The target is a toxin from Acidobacteriota, or possibly one domain of it.

Target sequence: MAKYIITAQAEKDIDEILIYIATDNLDAALVFNNRLTDLFEMLADNTQAGRERPELKEELRSFPEDNYLIFYRLWGGKVAIVRVLYAARDLDELFA

Starting nanobody, numbered sequentially along the chain: EVQLVESGGGVVQPGGSLRLSCAASGSSSRINLMAWYRQAPGKQRELVALILSLGGTSSADSVKGRFTISRVNAKDTVYLQMNSLRPEDTALYYCYMRPGYSSPGSQYWGQGTLVTVSS

The two are predicted to dock like this:
């Protein structure tokens, strides 16, 4: 049974980031993918670990990884990874 | 349990082509990353190319323009088309797959398929 859910948009976010990294360093992309996977499992086991982000959307939390923020919420008692975004990005439009 | 089944290796002359394939057999729900690695005698294993769940690809500089990784839509099958082969491409080629959602700590390796490029 999966401990967490990844949304279609989050999967697209992750693929774009991995290809960006892999263009510079192929091995670094695999390292980052492994780190994300471990992080998602940690969040599933510790749902309150991320910072609440009510200014963006109700029940949304974020957790930093490198230059990126992992956005997630609880859905049916499970963690749903909803976005993975570059941390300096303007976020208001993305969650409207 | 997931087993990776590789095929397509063999002996080929310089300038020739081979197509490697790898399929997961057994119970697997989702694979987010598939890749090919290779290991030549006396060298460290190196990542050759990767392909992501939505089709994004990247490859090592040493094979760019000559090798193309691809996957069959929605299946856990990955291919490596190898063109313009050189003697330095001689290696044992390993298939690698990593699930993204159901078993985050797991990774699967094939047993390898030998590619020999010689006159």
């Amino acid at each position: 049974m999966a401990k967490y859910i990844i949304t279609a948009q989050a999967e697209k976010d992750i693929d774009e980031i991995l290809i960006y990294i892999a263009t510079d360093n192929l091995d670094a992309a695999l390292v980052f993918n492994n780190r994300l996977t471990d992080l998602f499992e940690m969040l599933a086991d510790n749902t309150q670990a991320g910072r609440e982000r009510p200014e963006l959307k109700e029940e949304l939390r974020s957790f930093p990884e490198d230059n990126y923020l992992i956005f997630y919420r609880l859905w049916g008692g499970k963690v749903a990874i909803v976005r993975v975004l570059y941390a300096a990005r303007d976020l208001d439009e993305l969650f409207a | 349990e997931v087993q990776l089944v590789e095929s397509g290796g063999g002996v080929v002359q310089p300038g020739g082509s081979l197509r490697l394939s790898c399929a997961a057999s057994g119970s697997s729900s989702r694979i987010n990353l598939m890749a090919w690695y290779r290991q030549a005698p006396g060298k460290q294993r190196e990542l050759v190319a990767l392909i992501l769940s939505l089709g994004g690809t990247s490859s090592a500089d040493s094979v760019k323009g000559r090798f193309t990784i691809s996957r069959v839509n929605a299946k856990d099958t990955v291919y490596l088309q190898m063109n313009s082969l050189r003697p330095e491409d001689t290696a044992l080629y390993y298939c690698y797959m990593r699930p993204g959602y159901s078993s985050p700590g797991s990774q699967y390796w094939g047993q390898g398929t030998l590619v020999t490029v010689s006159s």

All structures here are computed models, and every binding outcome is a prediction drawn from them rather than a measurement.

## Tyr101 to Lys

The first variant changes Tyr101, in the nanobody's CDR3, to Lys. The tyrosine rests against Ile6 in a loop of the toxin. The variant is predicted to bind worse, and the starting sequence remains the working design. No reliable binding pose emerges, so the lysine's contacts are unknown. A flexible, charged side chain is probably a poor substitute for an aromatic ring beside isoleucine.

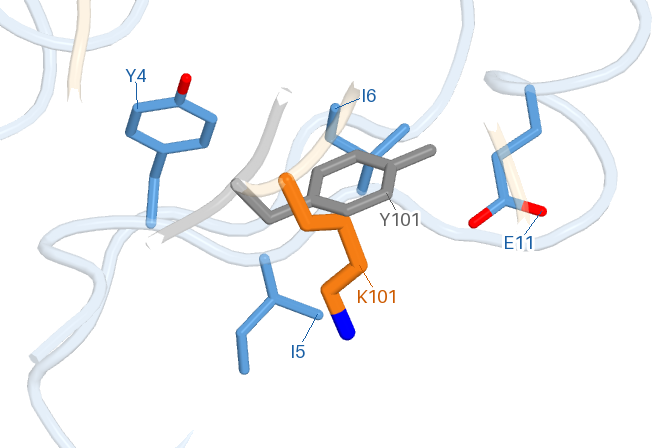
Tyr101 to Lys near the toxin's Tyr4, Ile6 and Glu11, with the old side chain gray, the new one orange and target residues blue. Dashes in these pictures mark polar contacts in a single prediction; the description keeps to bonds found in a majority of the models.

## Gly55 to His

Gly55 in CDR2, which has no lasting contact with the toxin, becomes His. The change is predicted to be neutral and is not kept. Histidine also fails to engage the target, suggesting that this position has room for a side chain but offers it no partner.

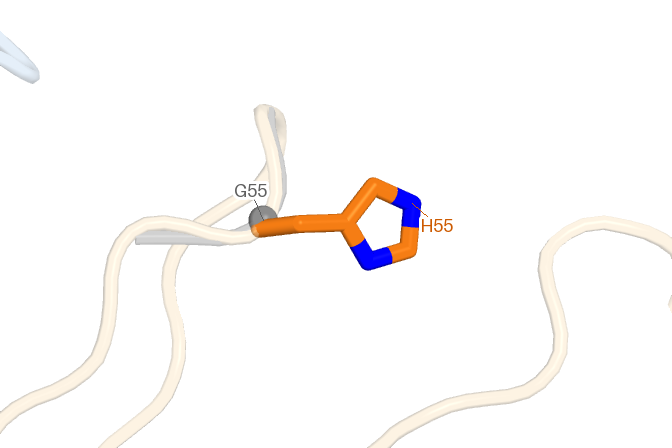
Gly55 to His, with no target residue near enough to be drawn.

## Leu52 to Phe and Ser53 to Tyr

Two CDR2 residues become aromatic: Leu52 to Phe and Ser53 to Tyr. The leucine lies against the toxin's Asp15, Leu18 and Ile19, while the serine hydrogen-bonds to its Glu11. This variant underperforms in silico and is set aside. Its placement on the toxin is uncertain. The rings may be too bulky for a loop so close to the helix, though either change could be responsible.

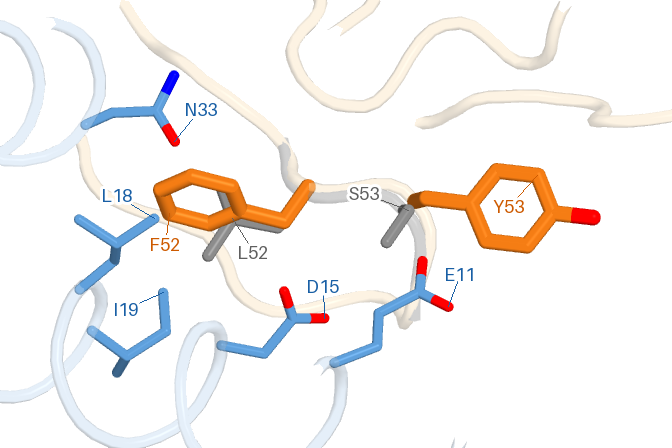
Leu52 to Phe and Ser53 to Tyr, overlaid on the earlier pose near the toxin's Glu11, Asp15, Leu18 and Ile19.

## Leu50 to Trp and Ser53 to Met

Leu50, a CDR2 residue touching the toxin's Leu26, becomes Trp, and Ser53, the partner of target Glu11, becomes Met. Predicted affinity is lower, and neither change is kept. The model settles on no dependable pose. Tryptophan may disturb the fit between the leucines, and methionine cannot replace serine's hydroxyl, but their effects cannot be separated.

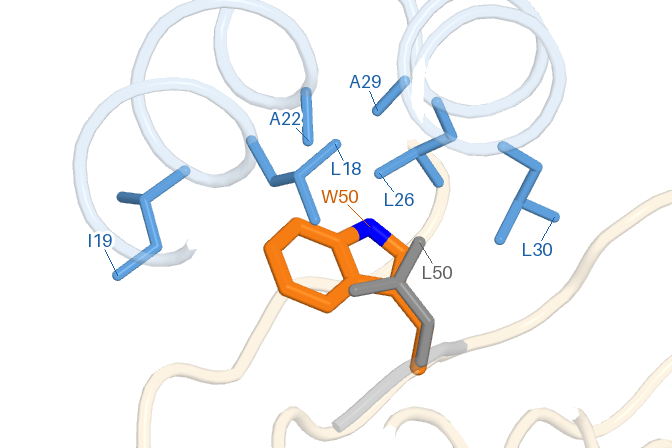
Leu50 to Trp near the toxin's Ala22, Leu26 and Leu30.

## Pro104 to Gly

Pro104 in CDR3 sits against the toxin's Tyr4, Thr37 and Glu41. Changed to Gly, it gives a variant that ranks about the same, so proline stays. Glycine only grazes Thr37 and Glu41, but the binder's Tyr101 gains contact with target Tyr4 and Asn33, hydrogen-bonding to the latter. The loop appears to make up in one place what it loses in another.

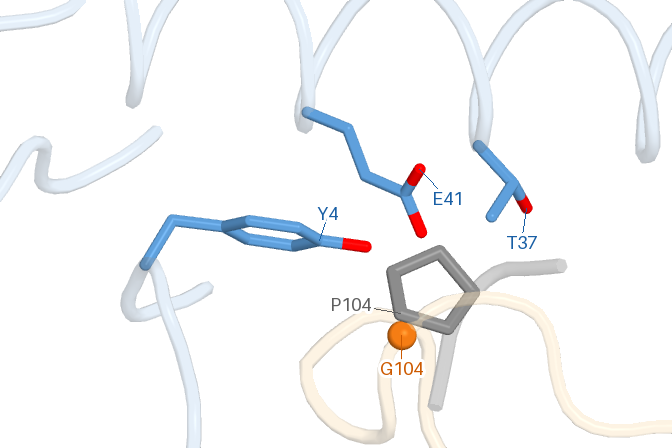
Pro104 to Gly beside the toxin's Tyr4, Thr37 and Glu41.

## Ser58 to Ala and Gly105 to Thr

This variant combines Ser58 to Ala in CDR2 with Gly105 to Thr in CDR3. The serine touches the toxin's Ala22 and hydrogen-bonds to its backbone, and the glycine just reaches target Glu41. The pair outperforms the starting sequence in silico and becomes the working design.

Ala58 only brushes Ala22 and Leu26, Thr105 finds no consistent partner, and the binder's Pro104 loses its contact with Glu41. These contacts do not explain the gain, and neither change can be credited alone.

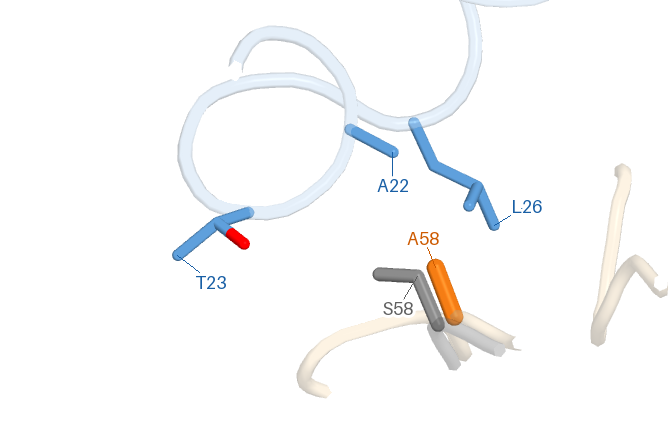
Ser58 to Ala near the toxin's Ala22, Thr23 and Leu26.

## Arg98 to Asn and Ser106 to Gly

In CDR3, Arg98 becomes Asn and Ser106 becomes Gly. The arginine hydrogen-bonds to the toxin's Asn34 and leans on Asn34 and Thr37, whereas the serine has no regular partner. The variant is predicted to bind better, and both changes enter the working design.

Asn98 keeps a hydrogen bond to Asn34, Gly106 stays clear of the target, and the binder's Tyr96 now meets target Leu30. A compact amide may serve this polar site while allowing closer packing nearby, although the glycine could also help by relaxing the loop.

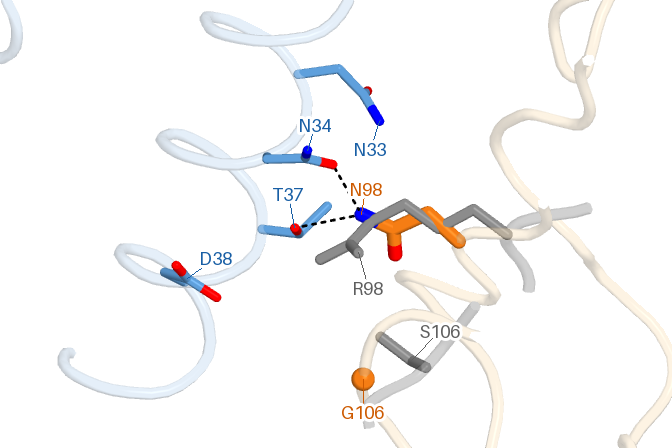
Arg98 to Asn and Ser106 to Gly near the toxin's Asn33, Asn34, Thr37 and Asp38.

## Ser53 to Ala

In the working design, the binder's Ser53 hydrogen-bonds to the toxin's Glu11 and Asp15. Changing it to Ala is predicted to be deleterious, and serine is retained. Alanine makes only glancing contact with these acids. Since the change removes just a hydroxyl, that group's bonds to the carboxylates are the likely source of serine's advantage.

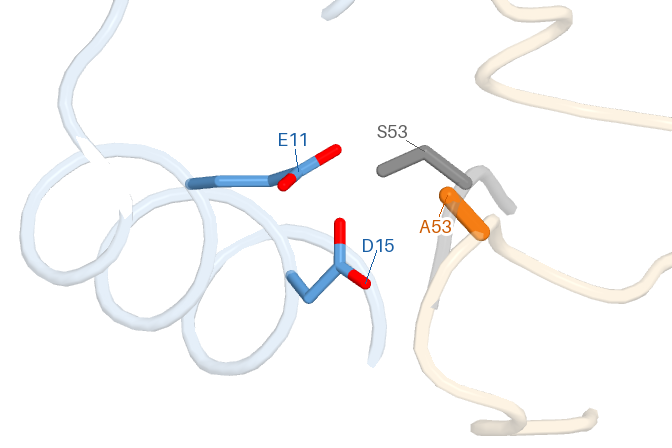
Ser53 to Ala facing the toxin's Glu11 and Asp15.

## Leu54 to Tyr and Ser59 to Gly

Here Leu54 becomes Tyr and Ser59 becomes Gly, both in CDR2. The leucine lies across the toxin's Glu11, Lys12 and Asp15, with a hydrogen bond from its backbone to Asp15, and the serine skims target Leu26. The variant ranks worse and is dropped.

Both new residues preserve the old contacts, and the binder's Ala58 settles against target Ala22. Elsewhere, however, binder Asn32 and Leu33 lose hold of the toxin's Asn33, and Tyr96 parts from its Leu30. Either change may have shifted how the nanobody sits.

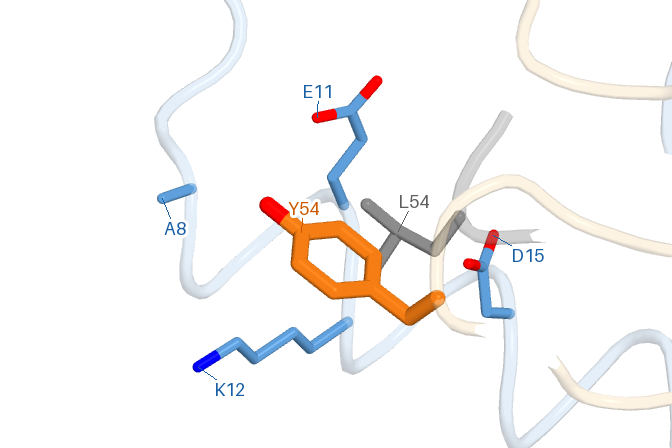
Leu54 to Tyr beside the toxin's Glu11, Lys12 and Asp15.

## Leu54 to Ala

The binder's Leu54, spanning target Glu11, Lys12 and Asp15, is now shortened to Ala. Predicted affinity is far lower, so leucine stays. Alanine scarcely reaches Asp15, the backbone hydrogen bond disappears, and the binder's Tyr96 loses target Leu30. Charged residues have nonpolar carbons in their side chains, and leucine probably covers these while steadying its own backbone against the helix.

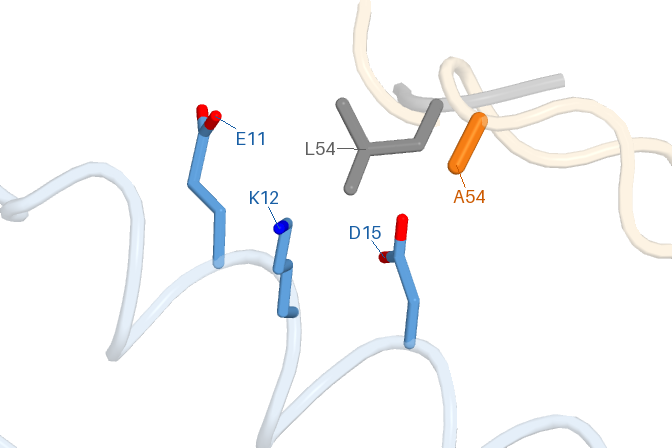
Leu54 to Ala beside the toxin's Glu11, Lys12 and Asp15.

## Leu54 to Phe

The same leucine, over the toxin's Glu11, Lys12 and Asp15, becomes Phe. This variant underperforms in silico and is not adopted. Phenylalanine retains the packing and the backbone bond, while the binder's Tyr101 trades contact with target Tyr4 for a backbone hydrogen bond to Thr37. The contacts give no clear cause. Taken with the Tyr and Ala variants, the result suggests that this site needs bulk but prefers leucine's branched shape to a flat ring.

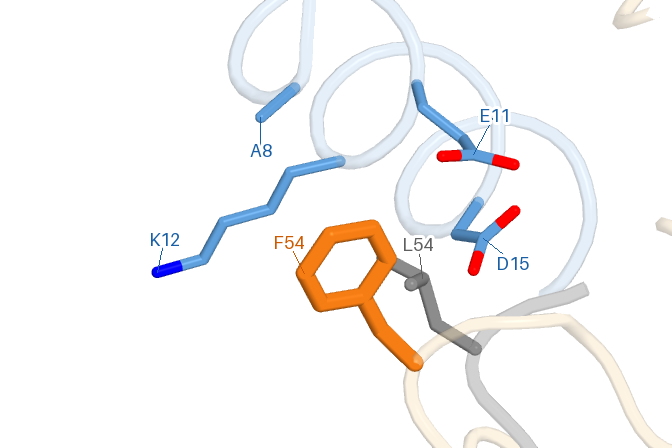
Leu54 to Phe beside the toxin's Glu11, Lys12 and Asp15.

## Leu50 to Gly and Gly56 to Glu

Leu50, which meets the toxin's Leu26, becomes Gly, while Gly56, a CDR2 residue at the edge of target Ile19, becomes Glu. The variant is predicted to bind much worse and is discarded. It cannot be placed on the toxin with confidence. Removing leucine may leave a gap in the hydrophobic contact, and glutamate may be unwelcome near Ile19 and the acidic Asp15.

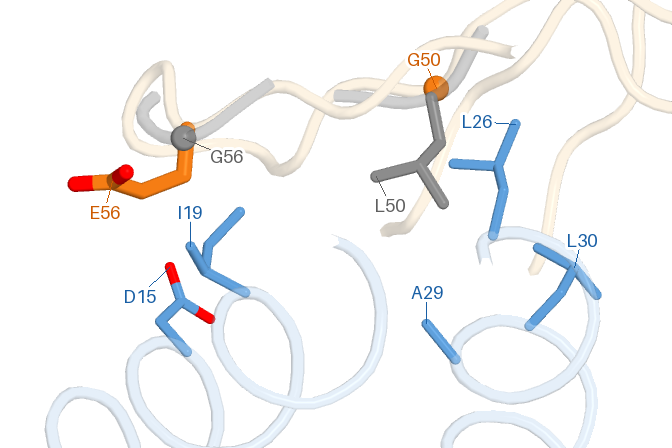
Leu50 to Gly and Gly56 to Glu, overlaid on the earlier pose near the toxin's Asp15, Ile19 and Leu26.

## Ser53 to Asn

Ser53, bonded to the toxin's Glu11 and Asp15, is changed to Asn, another hydrogen-bond donor. The result ranks worse, leaving the working design unchanged. Asparagine touches and bonds to Glu11 but misses Asp15. Polarity alone seems insufficient, as the larger amide apparently cannot sit where it serves both acids.

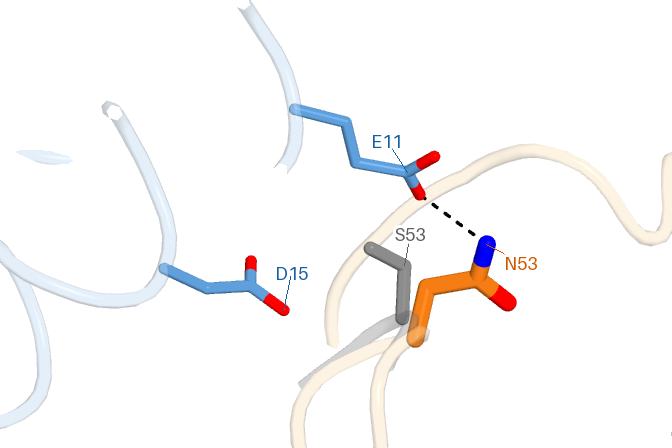
Ser53 to Asn facing the toxin's Glu11 and Asp15.

## Leu50 to Ser and Asn98 to Ser

Serine replaces both the binder's Leu50, which contacts target Leu26, and its Asn98, which hydrogen-bonds to target Asn34. The combination is predicted to be strongly deleterious and is not kept. No trustworthy pose is obtained. Serine may be too polar for the first site and too short for the second. Every variant that replaces Leu50 fares poorly, which hints that it matters, though each carries another change.

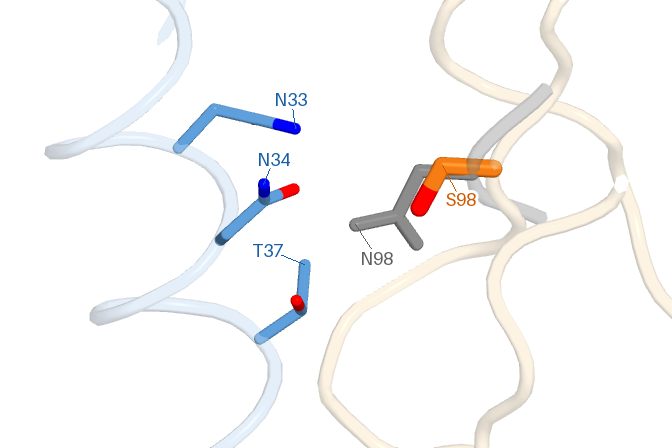
Asn98 to Ser, overlaid on the earlier pose near the toxin's Asn33, Asn34 and Thr37.

## Gly56 to Tyr and Tyr101 to Arg

The binder's Gly56, just within reach of target Ile19, becomes Tyr. Its Tyr101, now lying against target Tyr4 and Ile6, becomes Arg. The variant ranks far worse, and the working design stands.

New contacts do form: Tyr56 presses on the toxin's Asp15 and Ile19, Arg101 touches Ile6 and Ile14 and makes a salt bridge with Asp15, and Thr105 reaches Thr37. The binder's Leu54, however, loses Glu11. The newcomers may compete with CDR2's existing grip around Asp15. As with lysine earlier, a positive charge may also suit position 101 less than a ring does.

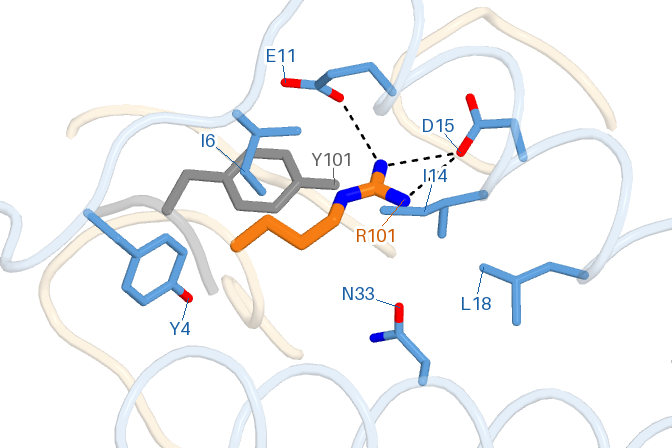
Tyr101 to Arg among the toxin's Tyr4, Ile6, Ile14 and Asp15.

## Leu52 to Met and Tyr101 to Ser

This variant changes the binder's Leu52 to Met and Tyr101 to Ser. The leucine nestles against the toxin's Asp15, Leu18 and Ile19, and the tyrosine against its Tyr4 and Ile6. Predicted affinity is much lower, so both original residues stay. The pose is again unresolved. Serine probably leaves Ile6 uncovered, and methionine may fit the helix less snugly, but the share of each is unknown.

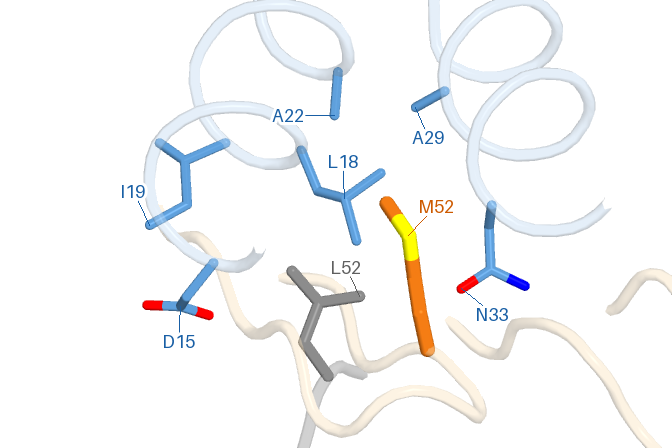
Leu52 to Met near the toxin's Asp15, Leu18 and Ile19.

## Ser53 to Thr and Ser59 to Ile

In CDR2, Ser53 becomes Thr and Ser59 becomes Ile. The former bonds to the toxin's Glu11 and Asp15, and the latter lightly touches its Leu26. The variant underperforms in silico and is left behind.

Thr53 loses its hydrogen bonds despite having a hydroxyl, and Ile59 gains nothing on Leu26. The backbones of binder Gly100 and Tyr101 bond to target Thr37, while Leu33 loses target Asn33 and Tyr101 loses Tyr4. Threonine's methyl may turn the hydroxyl away from the acids, although Ile59 could contribute to the decline.

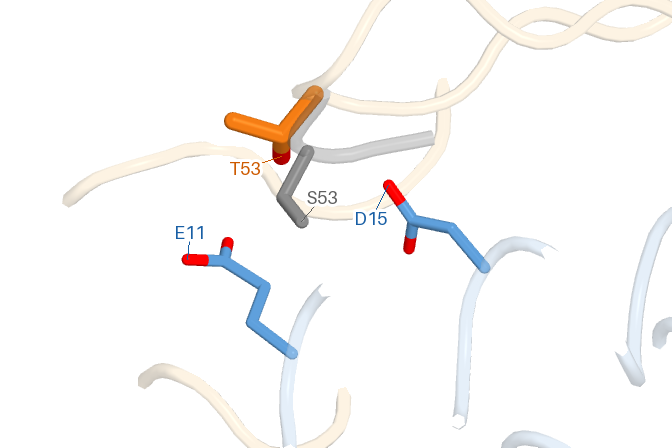
Ser53 to Thr facing the toxin's Glu11 and Asp15.

## Gly56 to Leu

The binder's Gly56, in marginal contact with target Ile19, is changed alone to Leu. The variant is predicted to bind worse, and glycine is kept. Leucine does pack against Ile19, so the contacts do not account for the loss. Since the Glu and Tyr variants also fare poorly, the loop may need a backbone shape that glycine adopts most easily.

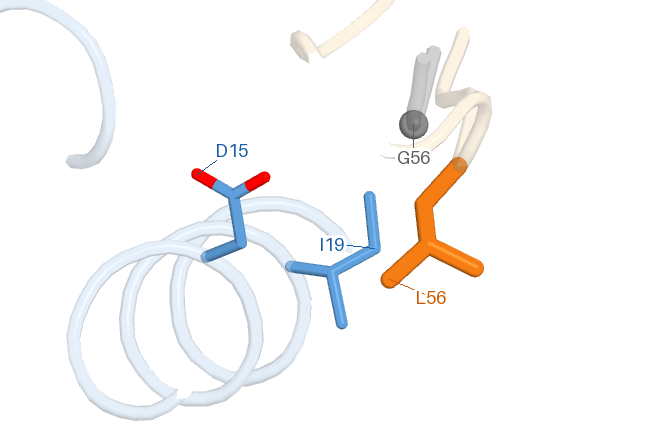
Gly56 to Leu near the toxin's Asp15 and Ile19.

## Gln107 to Tyr

Gln107 in CDR3, which only grazes the toxin's Asn34, becomes Tyr. The variant outperforms the working design in silico by a wide margin and takes its place.

Tyr107 lies against Asn34 and hydrogen-bonds to that residue's backbone and to target Asp38. The binder's Ser103 also gains bonds to the backbone of the toxin's Met1 and Ala2, while Tyr101 gives up Tyr4. Tyrosine likely succeeds by pairing a rigid packing surface with a hydroxyl that reaches polar partners on the helix.

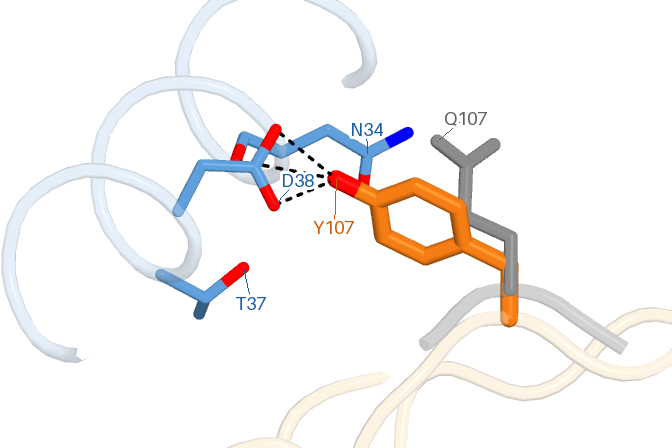
Gln107 to Tyr beside the toxin's Asn34, Thr37 and Asp38.

## What the toxin asks of a binder

The best design carries Ser58 to Ala, Arg98 to Asn, Gly105 to Thr, Ser106 to Gly and Gln107 to Tyr. It has a confidently modeled interface and is predicted to bind far better than the starting nanobody.

Final sequence: EVQLVESGGGVVQPGGSLRLSCAASGSSSRINLMAWYRQAPGKQRELVALILSLGGTASADSVKGRFTISRVNAKDTVYLQMNSLRPEDTALYYCYMNPGYSSPTGYYWGQGTLVTVSS

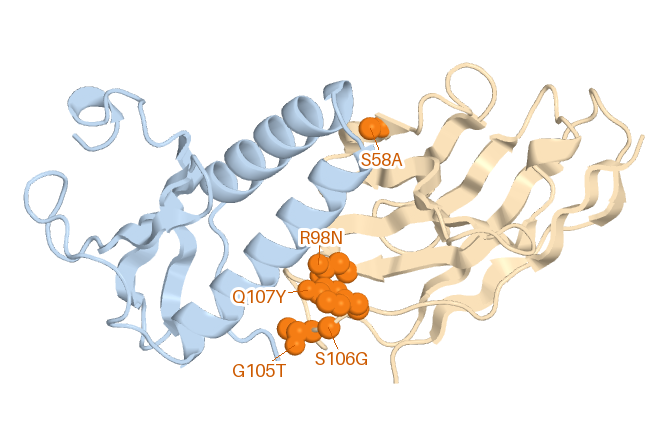
The final complex, with the toxin pale blue, the nanobody pale orange and side chains that differ from the start as orange spheres.

Along the toxin's helix from Glu11 to Ile19, the predictions favor the original CDR2 residues: Ser53 as a small donor to Glu11 and Asp15, Leu54 as aliphatic cover beside it, and Gly56 free of any side chain. They also support keeping Leu52 against Leu18 and Ile19, and Leu50 against Leu26, though these were only changed in pairs. The binder's Arg30 salt bridge to Glu11 and its framework Leu47 on Leu26 and Leu30 persist, untested.

For CDR3, the predictions favor an aromatic residue at 101 beside target Ile6, and hydrogen-bonding side chains along the helix from Asn34 to Glu41. Tyr107 gives the clearest gain, joined in the final model by Tyr96 and Asn98 at Asn34, and Thr105 at Glu41.

The predictions argue against replacing Ser53, shrinking Leu54 or making it aromatic, adding bulk at 56, and putting a positive charge at 101. An extra contact is not enough in itself, and in these models it appears to pay only when the close fit of CDR2 is preserved.